# An antibody Fv against a Streptomyces N-acetyltransferase, edit by edit

The surface that this antibody covered on its target, a Streptomyces N-acetyltransferase, had three parts: a set of strands mixing small hydrophobic and polar side chains, a loop bearing histidines and a proline, and a helical segment with a histidine beside a tryptophan.

Target sequence: MCFEYVCPALPAQPQAVSILDAAHHPVGCLEYQVCHVCRIGYVANIAVATHWQGQGLGRQALHTAMAPCRGYAWSTSRQSSEGRRFFAAMEEETEVAFPPAGMRCSHMTS

Starting Fv: VH: QVQLVQSGAEVKKPGASVKVSCKASGYTSTFDITHWVRQAPGQGLEWMGYIFEATGQTNYHQNFKDRVTMTRDTSISTAYMELSRLRSDDTAVYYCARSNFLSDDLFAFVPWGQGTTVTVSS VL: DIVMSQSPSSLSASVGDRVTITCKSSQSLDHEELDKTLLAWYQQKPGKSPKLLIYWASNRESGVPDRFSGSGSGTDFTLTISSLQPEDFATYYCQQLETDYTFGQGTKLEIK

In silico complex, binder last:
């Protein structure tokens, strides 16, 4: 599996991690925003194809996104019950909170 | 249910560029992948590359990697393929097609656009 | 790249005939983790875009008549039309979905 960054068009705008198999088929993604001025991150969506679920791919995608953002505060869009389980586990593992329905800064929404 | 509608025919000179659009209407998904495939007159189908609609990730076939750019504008549900440094053997019908990695047909291409004829002549 | 070879390149047949088109890949298309065979078949009529018939070597796409069937695994595949209808005269392409999505060169099915 490969976890590849897709840069935002402009600072703080939507960006992503693509989850690709060895043959470069897309099998999942993490859609997010990071504002380096406000030092915050916002997870908009995380998706892994059903066949590939249960292999920690969402976990690895999130770690990929967070790696250049040490000490940042994070939040997410609304969380499904499955999303709540995922982010609860990630909070325990990373010691970073991921509250649902978080607010984005003005740099992310402009 | 999803329909792909492509931009109209183009006539270009050698050395120019062409940009073909592919607009999706109807139900679309975060997991959609847009592929570009061309067919020269009387010839078979040639895959050129894809763009992952959700992320903008691209993957180009080696034969086109230095001349093709695939982009999309999510606000208008439109993908683009631009081919530069055109030559006469780039004369073909250019198709967009979709795959979806959550669907039962996984990597297979359905639906297809109607095709865009690009003619490269001096 | 995975090379896809179809045979025959053209075929003449009558309405009601049973026809078989073959496709061979230079590498196995069996995907061990997915437990799928990554081969598709398409139909293309003159002046039209291709239409998906078969995915995973043997699964019919929704809306495809049951006279179309696909079979095979590894490197050897067949498309069978059990009783040709007038609307089946077209060019048929196989496609590998393992890497680079390579198509076979096509098989033109013509009315006798």
């Amino acid at each position: 599996m490969c976890f590849e960054y897709v840069c935002p068009a402009l600072p703080a705008q939507p960006q992503a991690v693509s989850i690709l198999d060895a043959a470069h088929h897309p099998v999942g993604c993490l859609e997010y925003q990071v504002c380096h001025v406000c030092r915050i991150g916002y997870v908009a969506n995380i998706a892994v194809a059903t066949h590939w679920q249960g292999q920690g791919l969402g976990r690895q995608a999130l770690h990929t996104a967070m790696a250049p953002c040490r000490g940042y505060a994070w939040s997410t869009s609304r969380q499904s019950s499955e999303g709540r389980r995922f982010f609860a586990a990630m909070e325990e593992e990373t010691e970073v909170a991921f509250p649902p329905a978080g607010m984005r800064c003005s740099h992310m929404t402009s | 249910q999803v329909q792909l509608v492509q931009s109209g025919a183009e006539v270009k000179k050698p050395g120019a560029s062409v940009k073909v659009s592919c607009k999706a209407s109807g139900y679309t998904s975060t997991f959609d992948i847009t592929h570009w495939v061309r067919q020269a007159p009387g010839q078979g189908l040639e895959w050129m590359g894809y763009i992952f609609e959700a992320t903008g990730q691209t993957n180009y076939h080696q034969n086109f990697k230095d001349r093709v750019t695939m982009t999309r504008d999510t606000s208008i549900s439109t993908a683009y393929m631009e081919l530069s440094r055109l030559r006469s053997d780039d004369t073909a019908v250019y198709y967009c097609a979709r795959s979806n990695f959550l669907s039962d047909d996984l990597f297979a291409f359905v639906p297809w656009g109607q095709g865009t004829t690009v003619t490269v002549s001096s | 790249d995975i090379v896809m070879s179809q045979s025959p390149s053209s075929l003449s047949a009558s309405v009601g005939d049973r026809v078989t088109i073959t496709c061979k890949s230079s590498q196995s298309l069996d995907h061990e983790e997915l437990d799928k065979t990554l081969l598709a078949w398409y139909q293309q009529k003159p002046g039209k875009s291709p239409k998906l018939l078969i995915y995973w070597a043997s699964n019919r796409e929704s809306g495809v008549p049951d006279r179309f069937s696909g079979s095979g695994s590894g490197t050897d595949f067949t498309l069978t039309i059990s009783s040709l209808q007038p609307e089946d005269f077209a060019t048929y392409y196989c496609q590998q979905l393992e890497t680079d999505y390579t198509f076979g060169q096509g098989t033109k099915l013509e009315i006798k």

Residues are numbered sequentially along each chain, and the antibody's are marked VH or VL. Every structure described here, and every rise, fall or lack of change in binding, was estimated by computation rather than measured.

Initially, CDR-H2 lay across the strands, and VH Ile33, Tyr50, Phe52 and Phe101 gathered around target Pro26. CDR-L3 met target His25, while CDR-L1 reached target His51 and Trp52. Each mutant was compared with the reference, meaning the best design up to that point.

## VH Y50R + VL Y101A

The VH Y50R + VL Y101A mutant scored far below the starting design. VH Tyr50 had hydrogen-bonded to the backbone of target His24 and rested against Pro26, while VL Tyr101 had both packed against and hydrogen-bonded to target His25.

The mutant could not be placed reliably on the target, so its contacts are unknown. Removing both rings probably left the loop poorly supported, although the cost cannot be assigned to either edit alone.

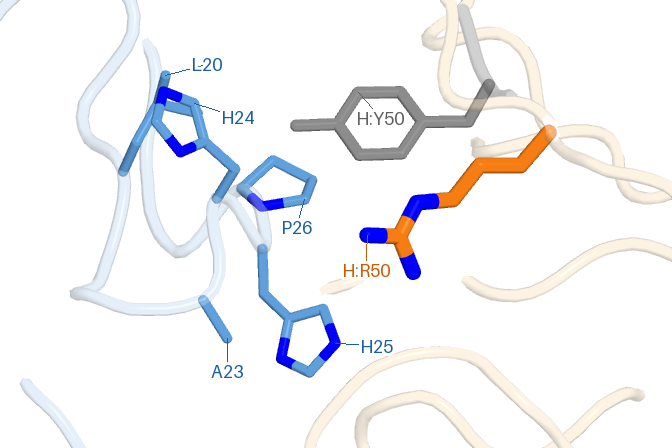
VH Y50R, with the old side chain in gray, the new one in orange, and target Leu20 and Ala23 to Pro26 in blue. Here and below, any dashes link polar atoms that lie close in one sampled model; only those that persist from model to model count as bonds in the text.

## VH L102Y

With VH L102Y, computed binding went up, and this mutant became the reference. The leucine in CDR-H3 had only grazed target Thr50, whereas the tyrosine settled against Ala49. VH Phe52 also gained contact with target Ser18. An alanine leaves room for a broad ring to approach, which may explain the benefit.

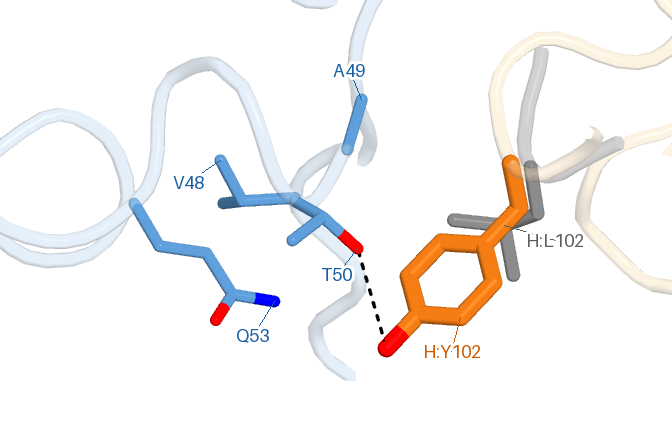
VH L102Y beside target Val48, Ala49, Thr50 and Gln53.

## VH A54Y + VL L97Y

Combining VH A54Y + VL L97Y sent computed binding sharply down. VH Ala54 had scarcely reached target Cys29 and Glu31; the tyrosine packed against both and Asn45, and hydrogen-bonded to Glu31 and Asn45. VL residue 97 kept its backbone hydrogen bond to target His25.

However, VH Phe52 lost contact with target Ser18 and Gly28. The added bulk may have unseated CDR-H2, though the VL edit could also have contributed.

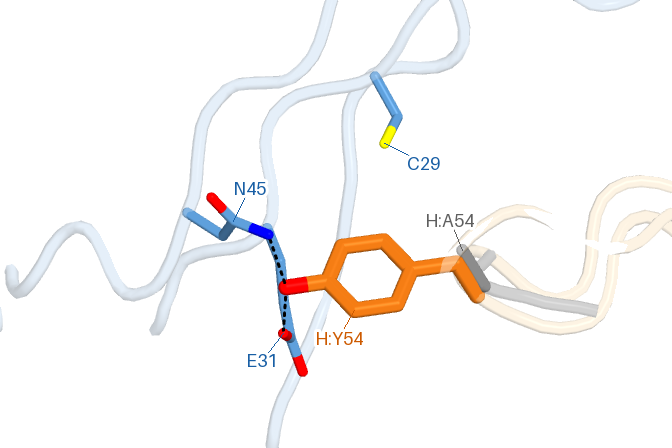
VH A54Y with target Cys29, Glu31 and Asn45.

## VH S99Y

VH S99Y scored well below the reference. The serine had made no lasting target contact, and the tyrosine merely brushed Pro26. Despite some new packing elsewhere, VH Phe52 came away from target Ser18 and Gly28, and VH Thr55 lost its hydrogen bond to Ser18. A large ring at the base of CDR-H3 plausibly displaced its neighbours.

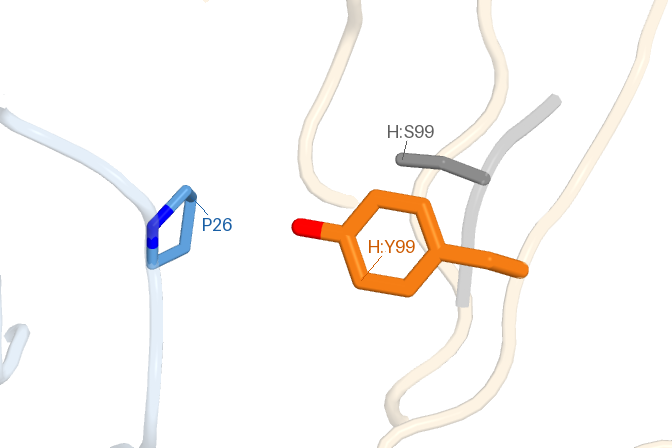
VH S99Y near target Pro26.

## VH A54L

Computed binding went down steeply with VH A54L. Leucine pressed against target Cys29 and Glu31, which alanine had only skimmed. Although other contacts appeared, VH Phe52 lost target Gly28, and VH Thr55 lost both its packing with target Ala16 and its bond to Ser18. This single edit suggested that bulk at VH position 54 was enough to disturb CDR-H2.

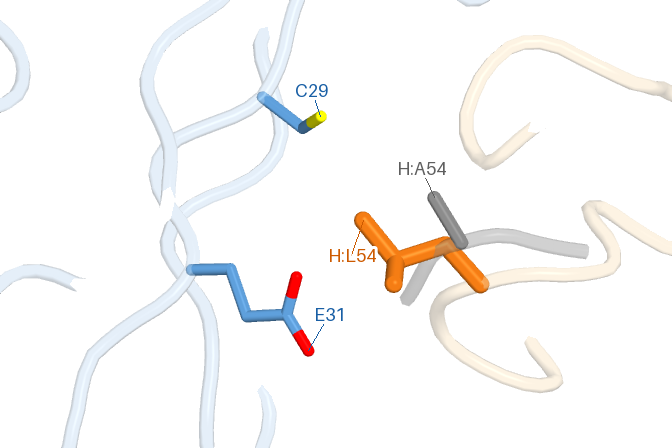
VH A54L next to target Cys29 and Glu31.

## VH F31Y + F101I

The pair VH F31Y + F101I scored above the reference and was carried forward. VH Tyr31 kept the phenylalanine's contact with target Ala47, added Cys29, and hydrogen-bonded to Glu31 and Asn45. VH Ile101 retained target Val27 and Ala49 but gave up Pro26 and Gly28, and VH Phe52 lost target Ser18.

A hydroxyl added to an existing ring can reach polar partners with little extra bulk. That is an attractive explanation, but neither edit was tried alone.

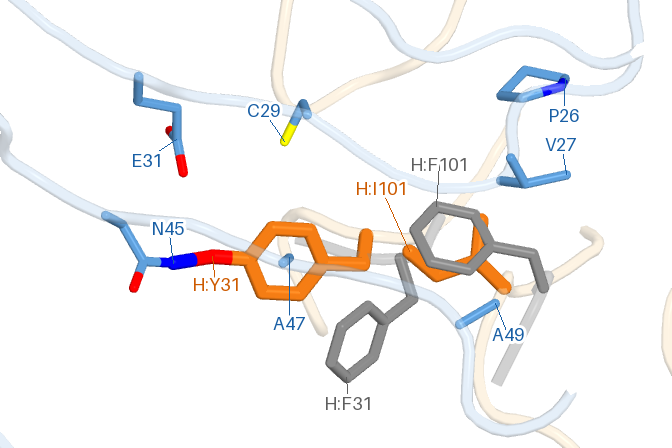
VH F31Y + F101I among target Pro26, Val27, Cys29, Glu31, Asn45, Ala47 and Ala49.

## VH T55N

After VH T55N, computed binding went down. Like threonine, asparagine lay against target Ala16 and Cys29 and hydrogen-bonded to Ser18; it also reached Val6. Elsewhere, VH Gln57 lost target Leu20, and the packing of VH Tyr31 shifted from target Cys29 to Glu31. These exchanges did not clearly explain the decline.

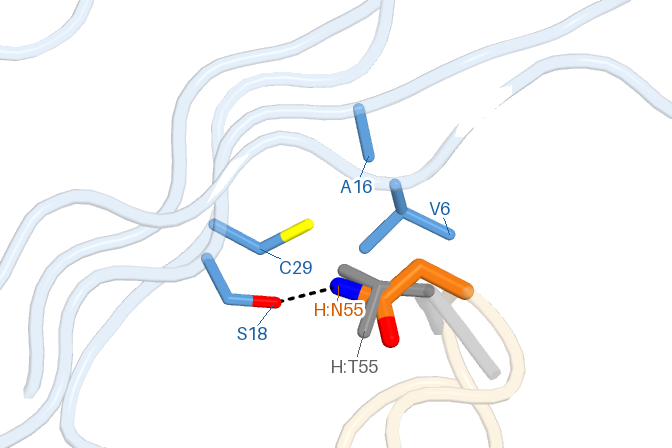
VH T55N with target Val6, Ala16, Ser18 and Cys29.

## VH F107N

VH F107N scored below the reference. The phenylalanine had leaned on target His25 and Trp52, bridging loop and helix, while asparagine found no stable partner. VH Leu106 also lost target Trp52, and the backbone of VL Leu97 lost its bond to target His25. CDR-L1 gained contact with that tryptophan, but a small amide was apparently a poor substitute between aromatic rings.

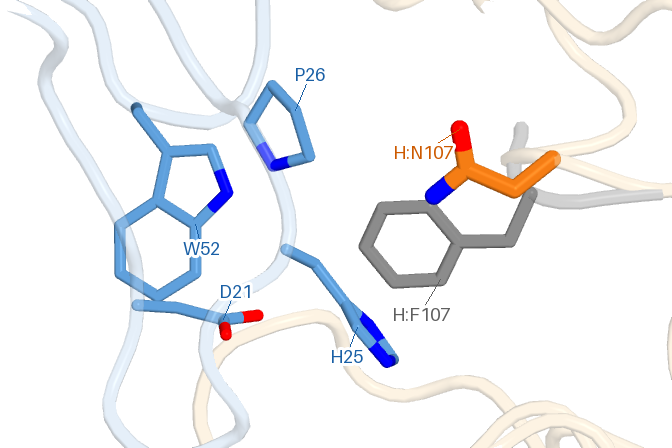
VH F107N beside target Asp21, His25, Pro26 and Trp52.

## VH A54H

The VH A54H edit brought computed binding down. Histidine turned alanine's faint contacts with target Cys29 and Glu31 into packing and hydrogen-bonded to Glu31, but VH Gln57 lost its bond to target Ser18. As with tyrosine and leucine, local gains seemed to come at a neighbour's expense.

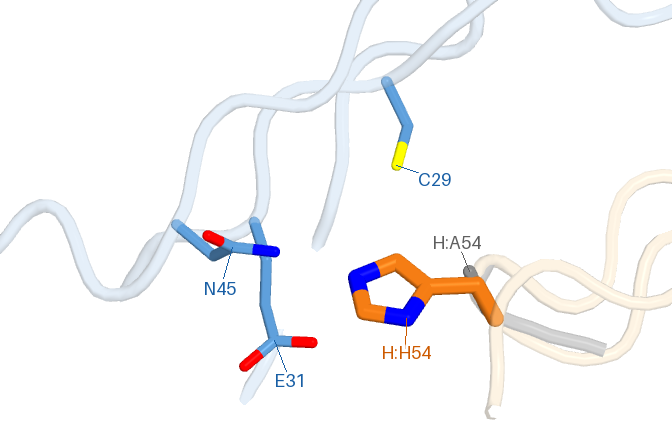
VH A54H near target Cys29, Glu31 and Asn45.

## VH F107M

The mutant carrying VH F107M scored below the reference. Methionine preserved the contact with target His25 but not Trp52, which again lost VH Leu106 and gained CDR-L1 contacts. Hydrophobicity alone thus appeared insufficient, and the flat, rigid shape of a ring probably mattered.

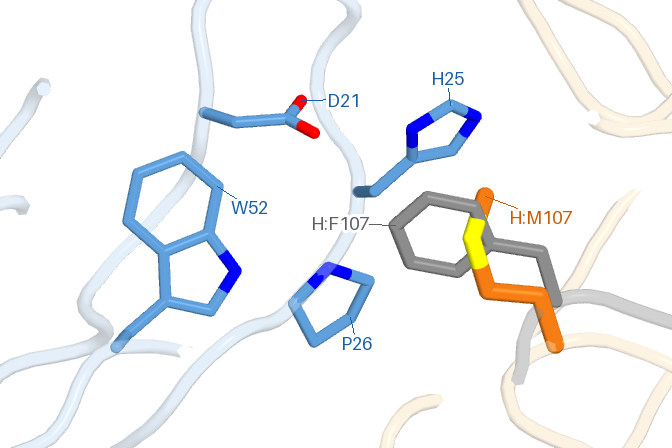
VH F107M with target Asp21, His25, Pro26 and Trp52.

## VH Y50W + VL Y101P

Computed binding went down for VH Y50W + VL Y101P. Tryptophan still covered target Pro26 but lacked the tyrosine's hydrogen bond to the His24 backbone. The VL proline gave up the packing that its predecessor had made with target His25. Either loss could have mattered, as could proline's restriction of the CDR-L3 backbone.

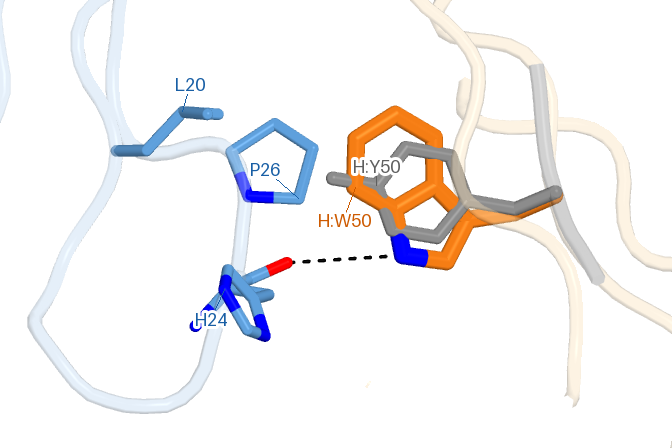
VH Y50W alongside target Leu20, His24 and Pro26.

## VH I101Q + L106V

Together, VH I101Q + L106V scored far below the reference. VH Ile101 had covered target Val27 and Ala49, and VH Leu106 had lain against target Trp52. No trustworthy model of the mutant complex emerged. Polar glutamine may have suited the hydrophobic patch poorly, and valine may have fallen short of the tryptophan.

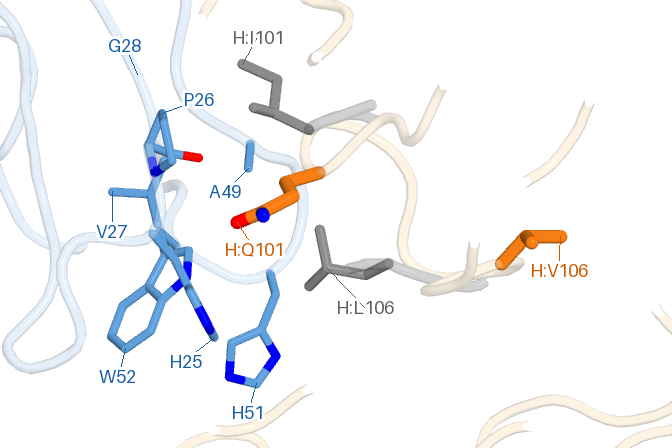
VH I101Q + L106V with target His25 to Gly28, Ala49, His51 and Trp52.

## VH T28D + Q57T

With VH T28D + Q57T, computed binding went up, giving a new reference. VH residue 28 had no persistent target contact before or after. The shorter VH Thr57 kept glutamine's hydrogen bonds to target Glu4 and Ser18 and its packing with Leu20, though no longer packing against Ser18.

Farther away, VH Tyr31 gained packing with target Glu31 and VL Trp56 with target His51, while VH Tyr102 lost its contacts with target Val48. Threonine may have made the same bonds with less flexibility to surrender, but the contacts did not establish which edit helped.

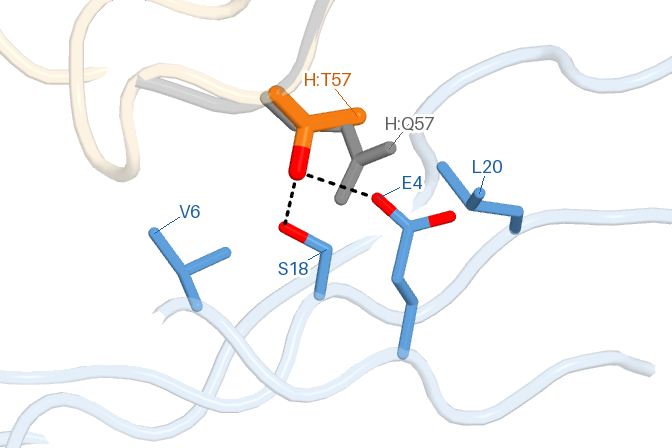
VH Q57T beside target Glu4, Val6, Ser18 and Leu20.

## VH F107Y + VL E32S

VH F107Y + VL E32S left computed binding essentially unchanged, so the reference was retained. The tyrosine stayed against target His25, traded packing with Trp52 for a hydrogen bond to it, bonded to Asp21 and touched Val27. VL residue 32 had no steady contact in either form.

CDR-H3 gained backbone hydrogen bonds to target Thr50 and His51, but VH Thr57, Tyr102 and Leu106 lost target Glu4, Ala49 and Trp52, respectively. Gains and losses may have cancelled.

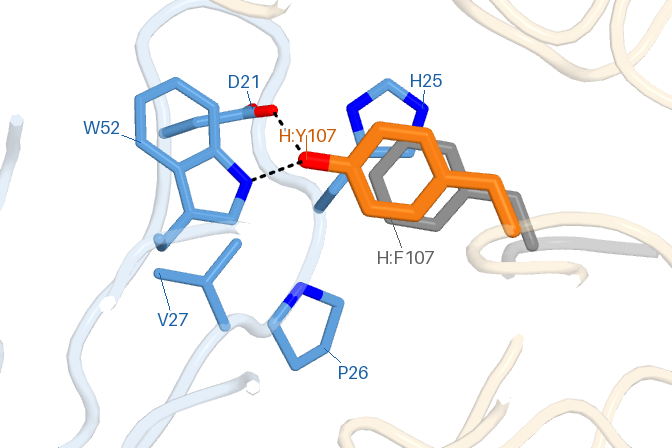
VH F107Y among target Asp21, His25, Pro26, Val27 and Trp52.

## The final design and what this target wants

The best design carried VH T28D + F31Y + Q57T + F101I + L102Y, with VL unchanged. It scored far above the start, and its interface was predicted with confidence.

Final Fv: VH: QVQLVQSGAEVKKPGASVKVSCKASGYDSTYDITHWVRQAPGQGLEWMGYIFEATGTTNYHQNFKDRVTMTRDTSISTAYMELSRLRSDDTAVYYCARSNIYSDDLFAFVPWGQGTTVTVSS VL: DIVMSQSPSSLSASVGDRVTITCKSSQSLDHEELDKTLLAWYQQKPGKSPKLLIYWASNRESGVPDRFSGSGSGTDFTLTISSLQPEDFATYYCQQLETDYTFGQGTKLEIK

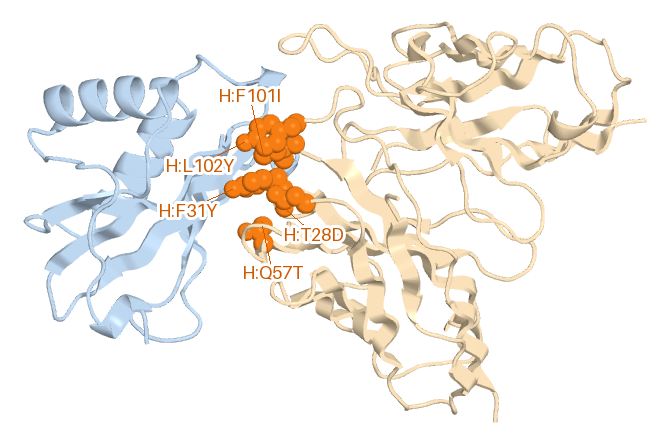
The whole final complex, with the target in pale blue, the binder in pale orange and side chains that differ from the start as orange spheres.

On the strands, the predictions favored well-placed hydroxyls: VH Tyr31 for target Glu31 and Asn45, VH Thr55 for target Ser18, and VH Thr57 for target Glu4 and Ser18. The patch at target Val27 and Ala49 suited hydrophobic VH Ile101, with the ring of VH Tyr102 alongside. Of the retained edits, only VH L102Y was tested alone.

Around target His25 and Pro26, the predictions favored aromatic side chains at VH positions 50, 52 and 107 and VL position 101, supported by hydrogen bonds from VH Tyr50 and the CDR-L3 backbone. Target His51 and Trp52 were covered by the nonpolar side chains of VH Leu106 and VL Leu34.

The predictions argued against enlarging VH Ala54, putting a bulky ring at VH Ser99, replacing VH Thr55 with asparagine, or removing the ring at VH position 107. They also disfavored changing VH Tyr50 with VL Tyr101, or making VH position 101 polar while shortening VH Leu106. Extra contacts were a poor guide on their own, since several mutants that gained them lost others nearby and scored lower.